# Editing a minibinder against an Fe2OG dioxygenase domain

The target is an Fe2OG dioxygenase domain-containing protein from Tremellomycetes.

Target sequence: MLFSRPPSEGPSSLPHHIAALDTALATLLEPHLPPDIHALAFHQELGRQAILNLYTPGSGITPHIDLPRRYADGIVGASLTGGCVMTFTRGAARHDVYLPPRSVYVMSGSARWEWAHGIAYRMEDVVLDGEEERMIPRGLRLSVTLRWMKPNAGLLI

Starting binder: MDNVIVIERRRPSDDGDDDVVERLQIYEFDDGAQVYVYNQNVGKNSKPLRYLSEEERERRRRR

Co-folded model of the target and the binder:
Amino acid sequence: MLFSRPPSEGPSSLPHHIAALDTALATLLEPHLPPDIHALAFHQELGRQAILNLYTPGSGITPHIDLPRRYADGIVGASLTGGCVMTFTRGAARHDVYLPPRSVYVMSGSARWEWAHGIAYRMEDVVLDGEEERMIPRGLRLSVTLRWMKPNAGLLI
Amino acid sequence: MDNVIVIERRRPSDDGDDDVVERLQIYEFDDGAQVYVYNQNVGKNSKPLRYLSEEERERRRRR
């Protein structure tokens, strides 16, 4: 788990390559996102946190909401290699989001606060490619998740 | 069925090879929540992929 200080406390302490990725994603997505969503994702005056996760075929993560007392709104996730289906649930409602290899997702608002998200523990995902069913085997997936730390995250017990 | 808005843009690559296709998918949930998914280099004939649950696959077989 990697952390940076808030901008008001000095320069970022994220590893250079992660900070470069963060900046590159901000630039890349600027013309594609609504300005308020882009600001939530890339321009908050809070500490920046990054976590790298490696998923092998068949692995996943159980449904959860990222710690609301620790992390602010605006979560960015990049799939550097490999793809998967991320499942969002709220009560009985369910939505599945396919994350291709070399893709970036942004979740905010209700998707960040109200919907639990996870990655099912399976060896493949079956998808529609147009009208044709395709089986996509789960390969090795390296992901980077970028989050903003709430001001007193280190003091909460 | 999920509501997904797909926006694609084609631009020349920096190397002058094939065009780069940029795709933004906007997933909208029942309560209006949105998740954005962005990627590049989608194939000319590729379409956005949608997950099929076991239940949906079962329903499709019964048609």

All structures and binding outcomes here are computed predictions, not measurements.

## Round 1

Problem: How do Y36M, in the binder's third strand, and the loop edit R50M compare with the parent, the best design so far?

Solution: Predicted affinity is about the same, so the parent stays. Like Tyr36, Met36 lies against the target's Leu33, Pro34 and Ile37 and hydrogen-bonds to the Val106 backbone. Met50 keeps the backbone bond to target Leu128. These bonds need no particular side chain, which may explain the tolerance.

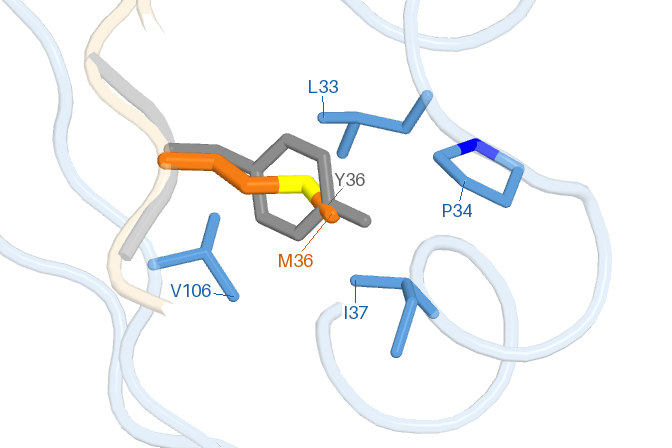
Y36M beside target Leu33, Pro34, Ile37 and Val106, with the old side chain gray, the new one orange and the target's residues blue. In every panel, a dashed line is a polar contact in that particular model; the text follows the consensus of the predictions, so the two can differ.

## Round 2

Problem: What does A33L do in the third strand?

Solution: It ranks worse and is dropped. Ala33 sits against the target's Ser110 and Ala111. Leucine leaves Ser110 and reaches Phe88, His95 and Trp115, while the binder's Phe29 loses touch with target Phe88 and Trp115. The larger side chain seems to compete for space that Phe29 already fills.

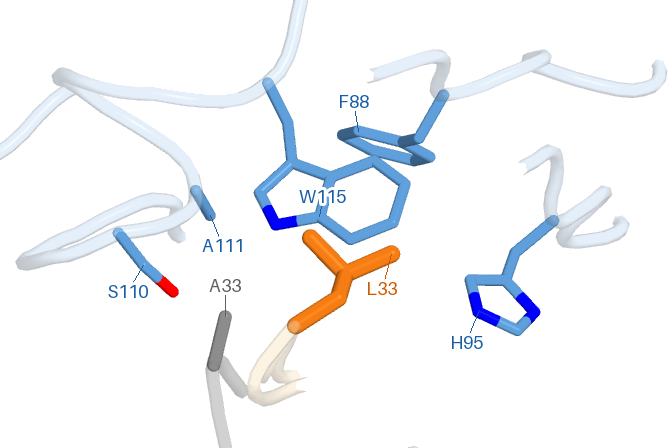
A33L among target Phe88, His95, Ser110, Ala111 and Trp115.

## Round 3

Problem: What follows from two loop edits, D2S and D30Q?

Solution: The pair is level with the parent by the score and is not kept. Both binder aspartates hydrogen-bond to target His95. Ser2 adds a backbone bond and closer packing there, while Gln30 keeps one bond but loses the one from its backbone. Gain and loss may cancel.

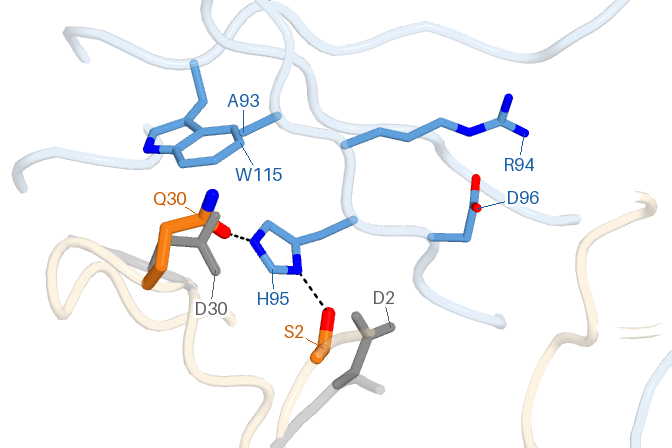
D2S and D30Q near target Arg94, His95 and Asp96.

## Round 4

Problem: How does the loop edit D31Y fare?

Solution: Predicted affinity holds steady, and Asp31 stays. The aspartate forms a salt bridge with target Arg90 and hydrogen bonds with Ser110 and Trp115. Tyrosine simply rests against Arg90, while the binder's Asp30 and Ala33 pick up contact with target Trp115. That packing may offset the lost polar bonds.

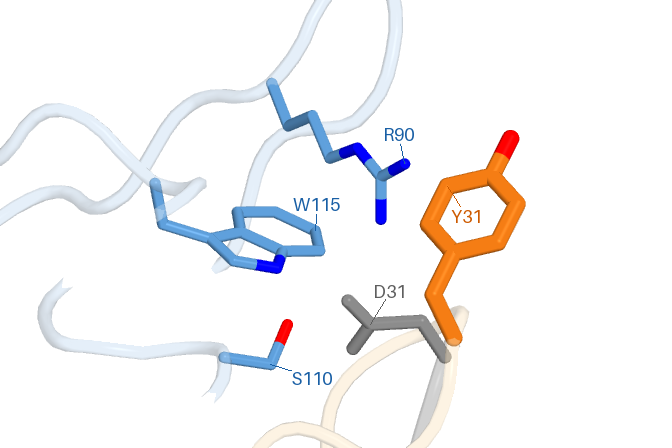
D31Y with target Arg90, Ser110 and Trp115.

## Round 5

Problem: What happens with K47R, in the loop after the third strand?

Solution: Predicted affinity is higher, and this design becomes the parent. Lys47 only grazes the target's Asp129 and Gly130. Arginine settles against both and forms a salt bridge with Asp129. The charge is unchanged, so the benefit probably comes from arginine's longer reach and broad guanidinium group, which pairs well with a carboxylate.

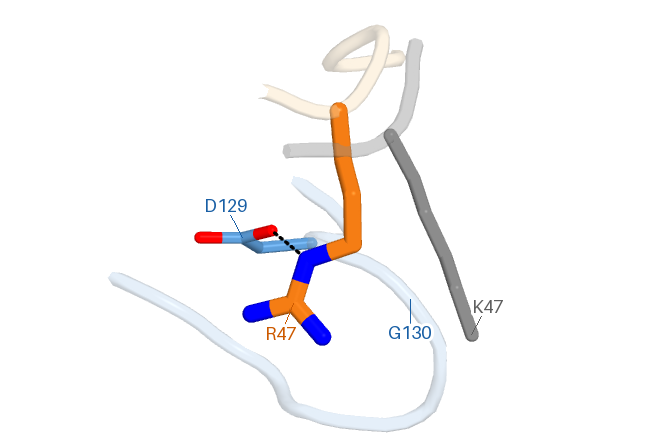
K47R beside target Asp129 and Gly130.

## Round 6

Problem: How do D2N, near the N-terminus, and A33S, in the third strand, perform together?

Solution: They rank about even with the parent and are set aside. In this parent, Asp2 has no consistent target contact, whereas Asn2 hydrogen-bonds to the target's His95 and the Asp96 backbone. Ser33 keeps alanine's contact with target Ser110 but loses Ala111. The added bonds bring no net benefit, perhaps because a chain end is mobile.

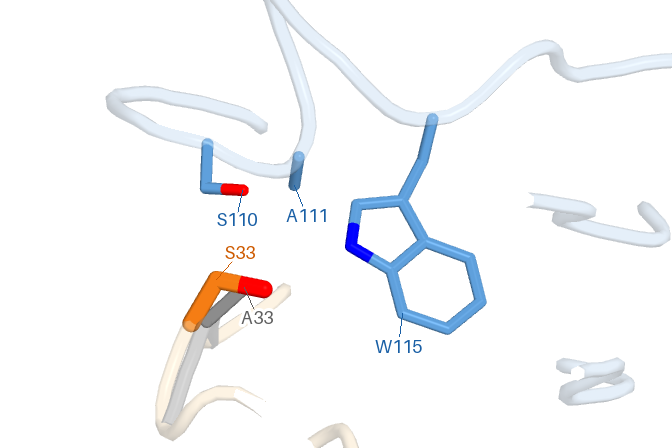
A33S near target Ser110, Ala111 and Trp115.

## Round 7

Problem: What comes of E28D in the second strand with Y36F in the third?

Solution: The ranking hardly moves, and neither edit is retained. Binder residue 28 only brushes target His95 at either length. Phe36 preserves the contacts with target Leu33, Pro34 and Ile37 and the backbone bond to Val106, so the tyrosine hydroxyl appears dispensable beside this nonpolar patch.

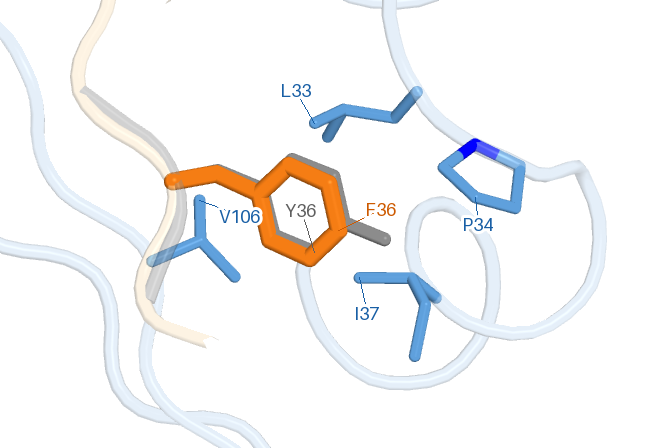
Y36F with target Leu33, Pro34, Ile37 and Val106.

## Round 8

Problem: What is the effect of the loop edits D30K and L52E?

Solution: This variant is inferior by the score and is discarded. Leu52 lies across the target's Val126, Val127, Leu128 and Glu133 and bonds to the Val126 backbone. Glu52 retains only the Leu128 contact and brings negative charge close to Glu133. Lys30 keeps its backbone bond to target His95 but loses the side-chain bond. Charge on a largely hydrophobic patch is the likelier cost, though the edits are not tested separately.

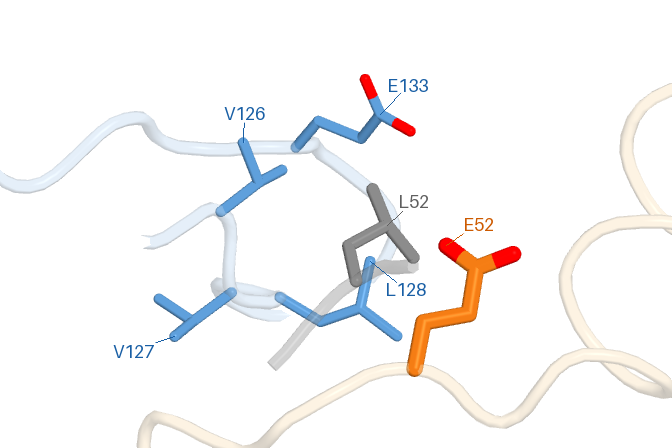
L52E beside target Val126, Val127, Leu128 and Glu133.

## Round 9

Problem: How does the binder respond to D31F in a loop and Y38D in the third strand?

Solution: It ranks far worse, and the parent stays. The variant cannot be placed reliably on the target, so its contacts are unknown. In the parent, Asp31 bonds to the target's Arg90, Ser110 and Trp115, while Tyr38 covers Leu28, Leu29, His32 and Val104. Round 4 tolerates an aromatic at binder position 31, so suspicion falls on Y38D, which puts a short, charged side chain where a ring meets mostly nonpolar residues.

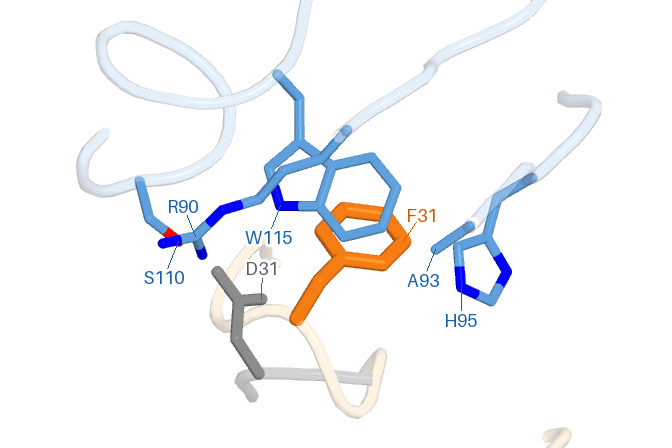
D31F, with the variant overlaid on the parent's pose, near target Arg90, His95, Ser110 and Trp115.

## Round 10

Problem: Where do the strand edit Y38H and the loop edit L49E leave the design?

Solution: Predicted affinity is much lower, so both are dropped. His38 keeps the backbone bond to target Val104 but, unlike tyrosine, no longer packs against that residue. Glu49 retains leucine's contacts with target Tyr98 and Val127 and gains a salt bridge to Arg134. However, it places like charge near Asp129, and the binder's Arg47 loses its bridge to that aspartate. Poorer packing and repulsion could both contribute.

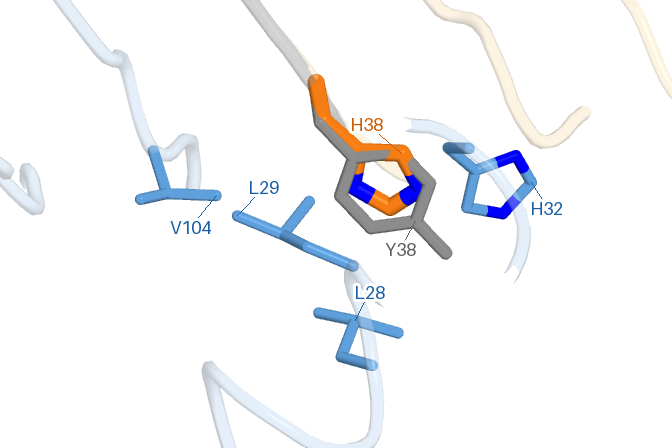
Y38H among target Leu28, Leu29, His32 and Val104.

## Round 11

Problem: What do Q34P in the third strand and R47K in the following loop do?

Solution: The design ranks worse, and the parent is unchanged. Lys47 gives up the salt bridge to target Asp129, undoing round 5, which probably accounts for some of the decline. Pro34, like glutamine, scarcely meets the target's Val106, Ser108 and Ala111. Proline may still distort the strand, as the binder's nearby Asp31 and Ala33 lose packing with target Trp115 and Ala111, respectively.

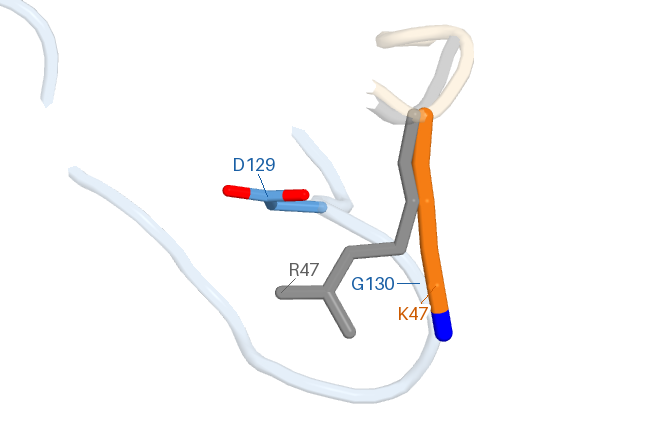
R47K beside target Asp129 and Gly130.

## Round 12

Problem: How does the loop edit L49Q compare?

Solution: It ties with the parent, more or less, and is not adopted. Gln49 still touches the target's Tyr98 and Asp129 but loses Val127. The binder's Arg47 gains a salt bridge to target Glu132, while binder Arg60 loses one to target Glu133. A neutral polar residue is tolerated, suggesting that any harm from Glu49 in round 10 comes from its charge.

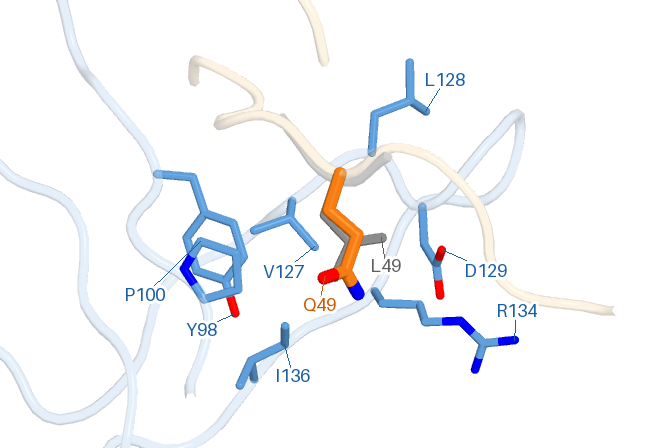
L49Q near target Tyr98, Val127, Asp129 and Arg134.

## Round 13

Problem: What results from Y27L and V37M, in the second and third strands?

Solution: The variant is far inferior by the score and is left behind. Tyr27 rests on target Val97 and hydrogen-bonds to the Tyr98 backbone, a bond leucine's side chain cannot make. Met37 extends beyond valine's contact with target Leu99 to Val97 and Pro100, while the binder's Phe29 loses its contact with target Val97. The missing bond, crowding by methionine, or both may be responsible.

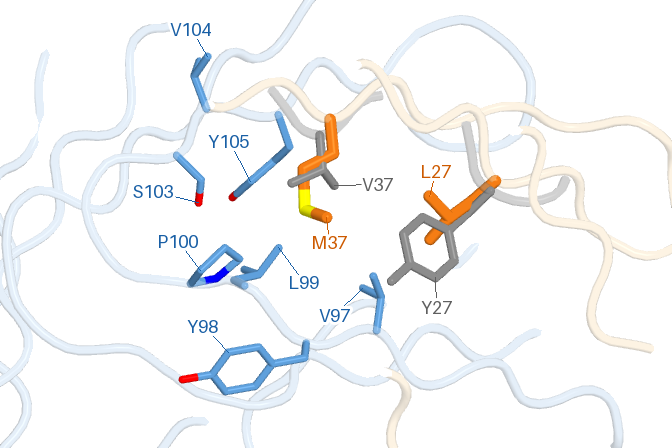
Y27L and V37M around target Val97, Tyr98, Leu99 and Pro100.

## Round 14

Problem: What does Y36H do in the third strand?

Solution: Predicted affinity is essentially unchanged, and Tyr36 remains. Histidine loses the target's Pro34 and Ile37 but keeps Leu33 and the backbone bond to Val106. As with methionine and phenylalanine, the strand pairing survives, and it appears to matter more than the side chain.

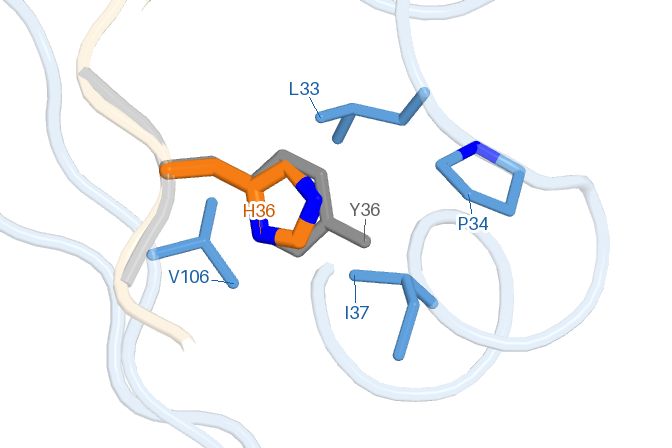
Y36H with target Leu33, Pro34, Ile37 and Val106.

## Round 15

Problem: How do two methionines fare, Y27M in the second strand and R47M in a loop?

Solution: They rank far worse and are not carried forward. Met27 still touches target Val97 but lacks the hydrogen bond to the Tyr98 backbone. Met47 only skims target Asp129, with no charge for a salt bridge. Both variants that replace Tyr27 fall steeply, which suggests its hydroxyl matters, although each carries another edit.

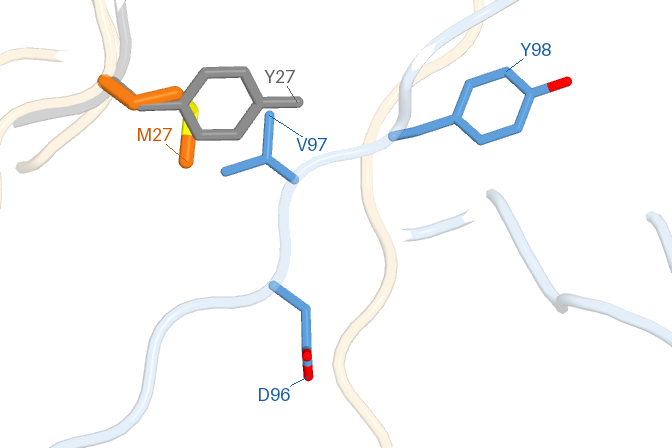
Y27M near target Asp96, Val97 and Tyr98.

## Round 16

Problem: What is the result of Q34V in the third strand?

Solution: The score does not separate it from the parent, which stays. Valine, like glutamine, makes only glancing contact with the target's Val106, Ser108 and Ala111. It suits a β-strand, but seems to have little to grip here.

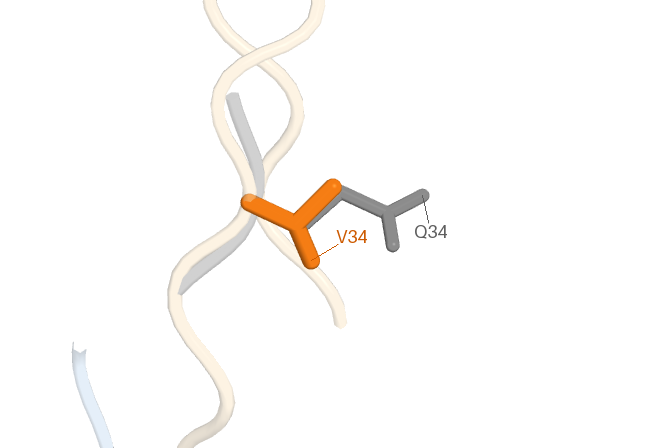
Q34V, with no target residue close enough to be drawn.

## Round 17

Problem: What happens with N39S at the end of the third strand?

Solution: Predicted affinity is lower, so the edit is dropped. Both asparagine and serine sit against target Ser103, and the contacts do not explain the decline. The shorter side chain may simply cover less surface.

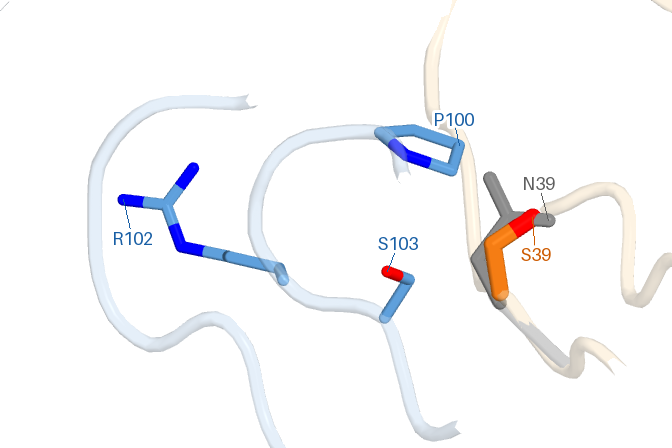
N39S near target Pro100, Arg102 and Ser103.

## Round 18

Problem: How do N39E and the adjacent loop edit Q40R perform?

Solution: The pair is superior by the score and becomes the parent. Glu39 keeps the contact with target Ser103 and adds Pro100. Arg40 lies against target Leu28, which glutamine hardly reaches, while the binder's Glu22 loses its packing against target His32. Neither new residue forms a salt bridge with the target, so extra packing from longer side chains is a plausible cause. The credit cannot be divided between them.

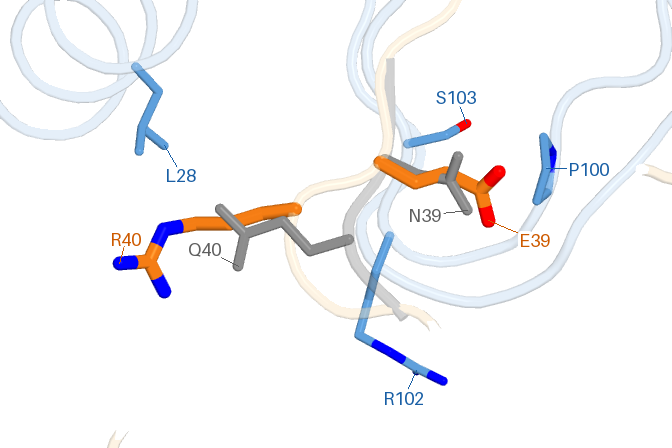
N39E and Q40R with target Leu28, Pro100, Arg102 and Ser103.

## Round 19

Problem: What does the strand edit A33S do on its own?

Solution: It ranks about the same, and Ala33 stays. As in round 6, serine touches target Ser110 and loses Ala111. Set beside the leucine of round 2, this suggests that small size matters more here than polarity.

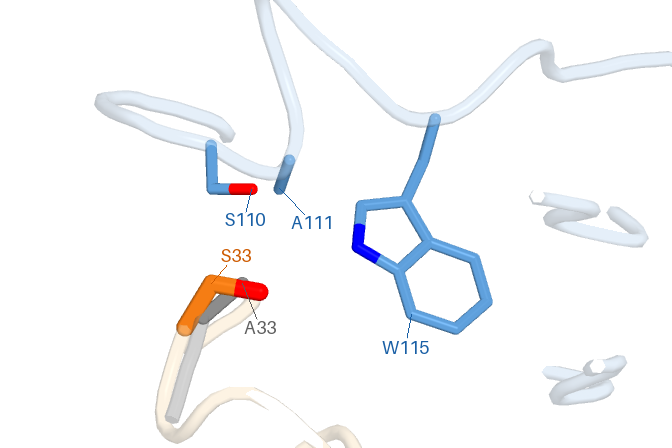
A33S beside target Ser110, Ala111 and Trp115.

## The best design

The best design comes from round 18 and carries N39E, Q40R and K47R. It ranks far better than the start, and its interface is predicted with confidence.

Final binder: MDNVIVIERRRPSDDGDDDVVERLQIYEFDDGAQVYVYERNVGKNSRPLRYLSEEERERRRRR

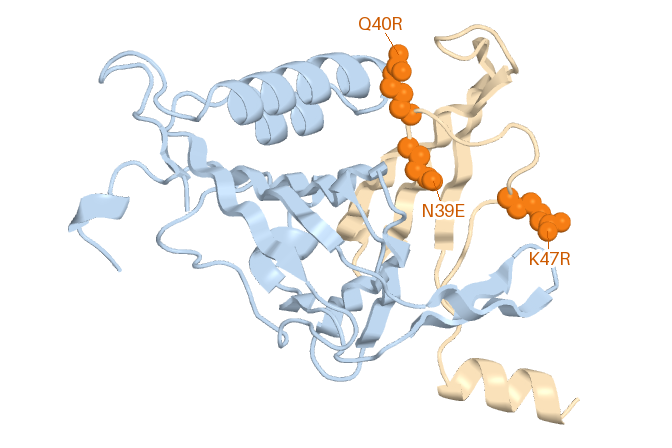
The final complex, with the target pale blue, the binder pale orange and the side chains that differ from the start as orange spheres.

## What this target wants

The predictions favor a binder that pairs backbones in two places: binder residues 36 and 38 with target Val106 and Val104, and binder residues 50 and 52 with target Leu128 and Val126.

Around that frame, they favor keeping the binder's Tyr27 for its bond to the target's Tyr98 backbone, Tyr38 against target Leu29 and His32, and hydrophobic Leu52 over target Val126 to Leu128. The evidence for all three comes from paired edits. Binder Phe29, never edited, sits among target Phe88, His95, Val97 and Trp115, and appears to need a small neighbor at binder position 33, either alanine or serine.

The modelled gains come from arginine at binder position 47, bridging to target Asp129, and from the binder's long Glu39 and Arg40 together, reaching target Pro100 and Leu28. Binder positions 2, 28, 31, 34 and 36 accept some variety without a net gain.

The predictions argue against bulk at binder position 33, serine at 39 and losing the arginine at 47. More tentatively, they disfavor replacing either Tyr27 or Tyr38, proline at 34, and acidic residues at binder positions 49 and 52, close to the target's own Asp129 and Glu133.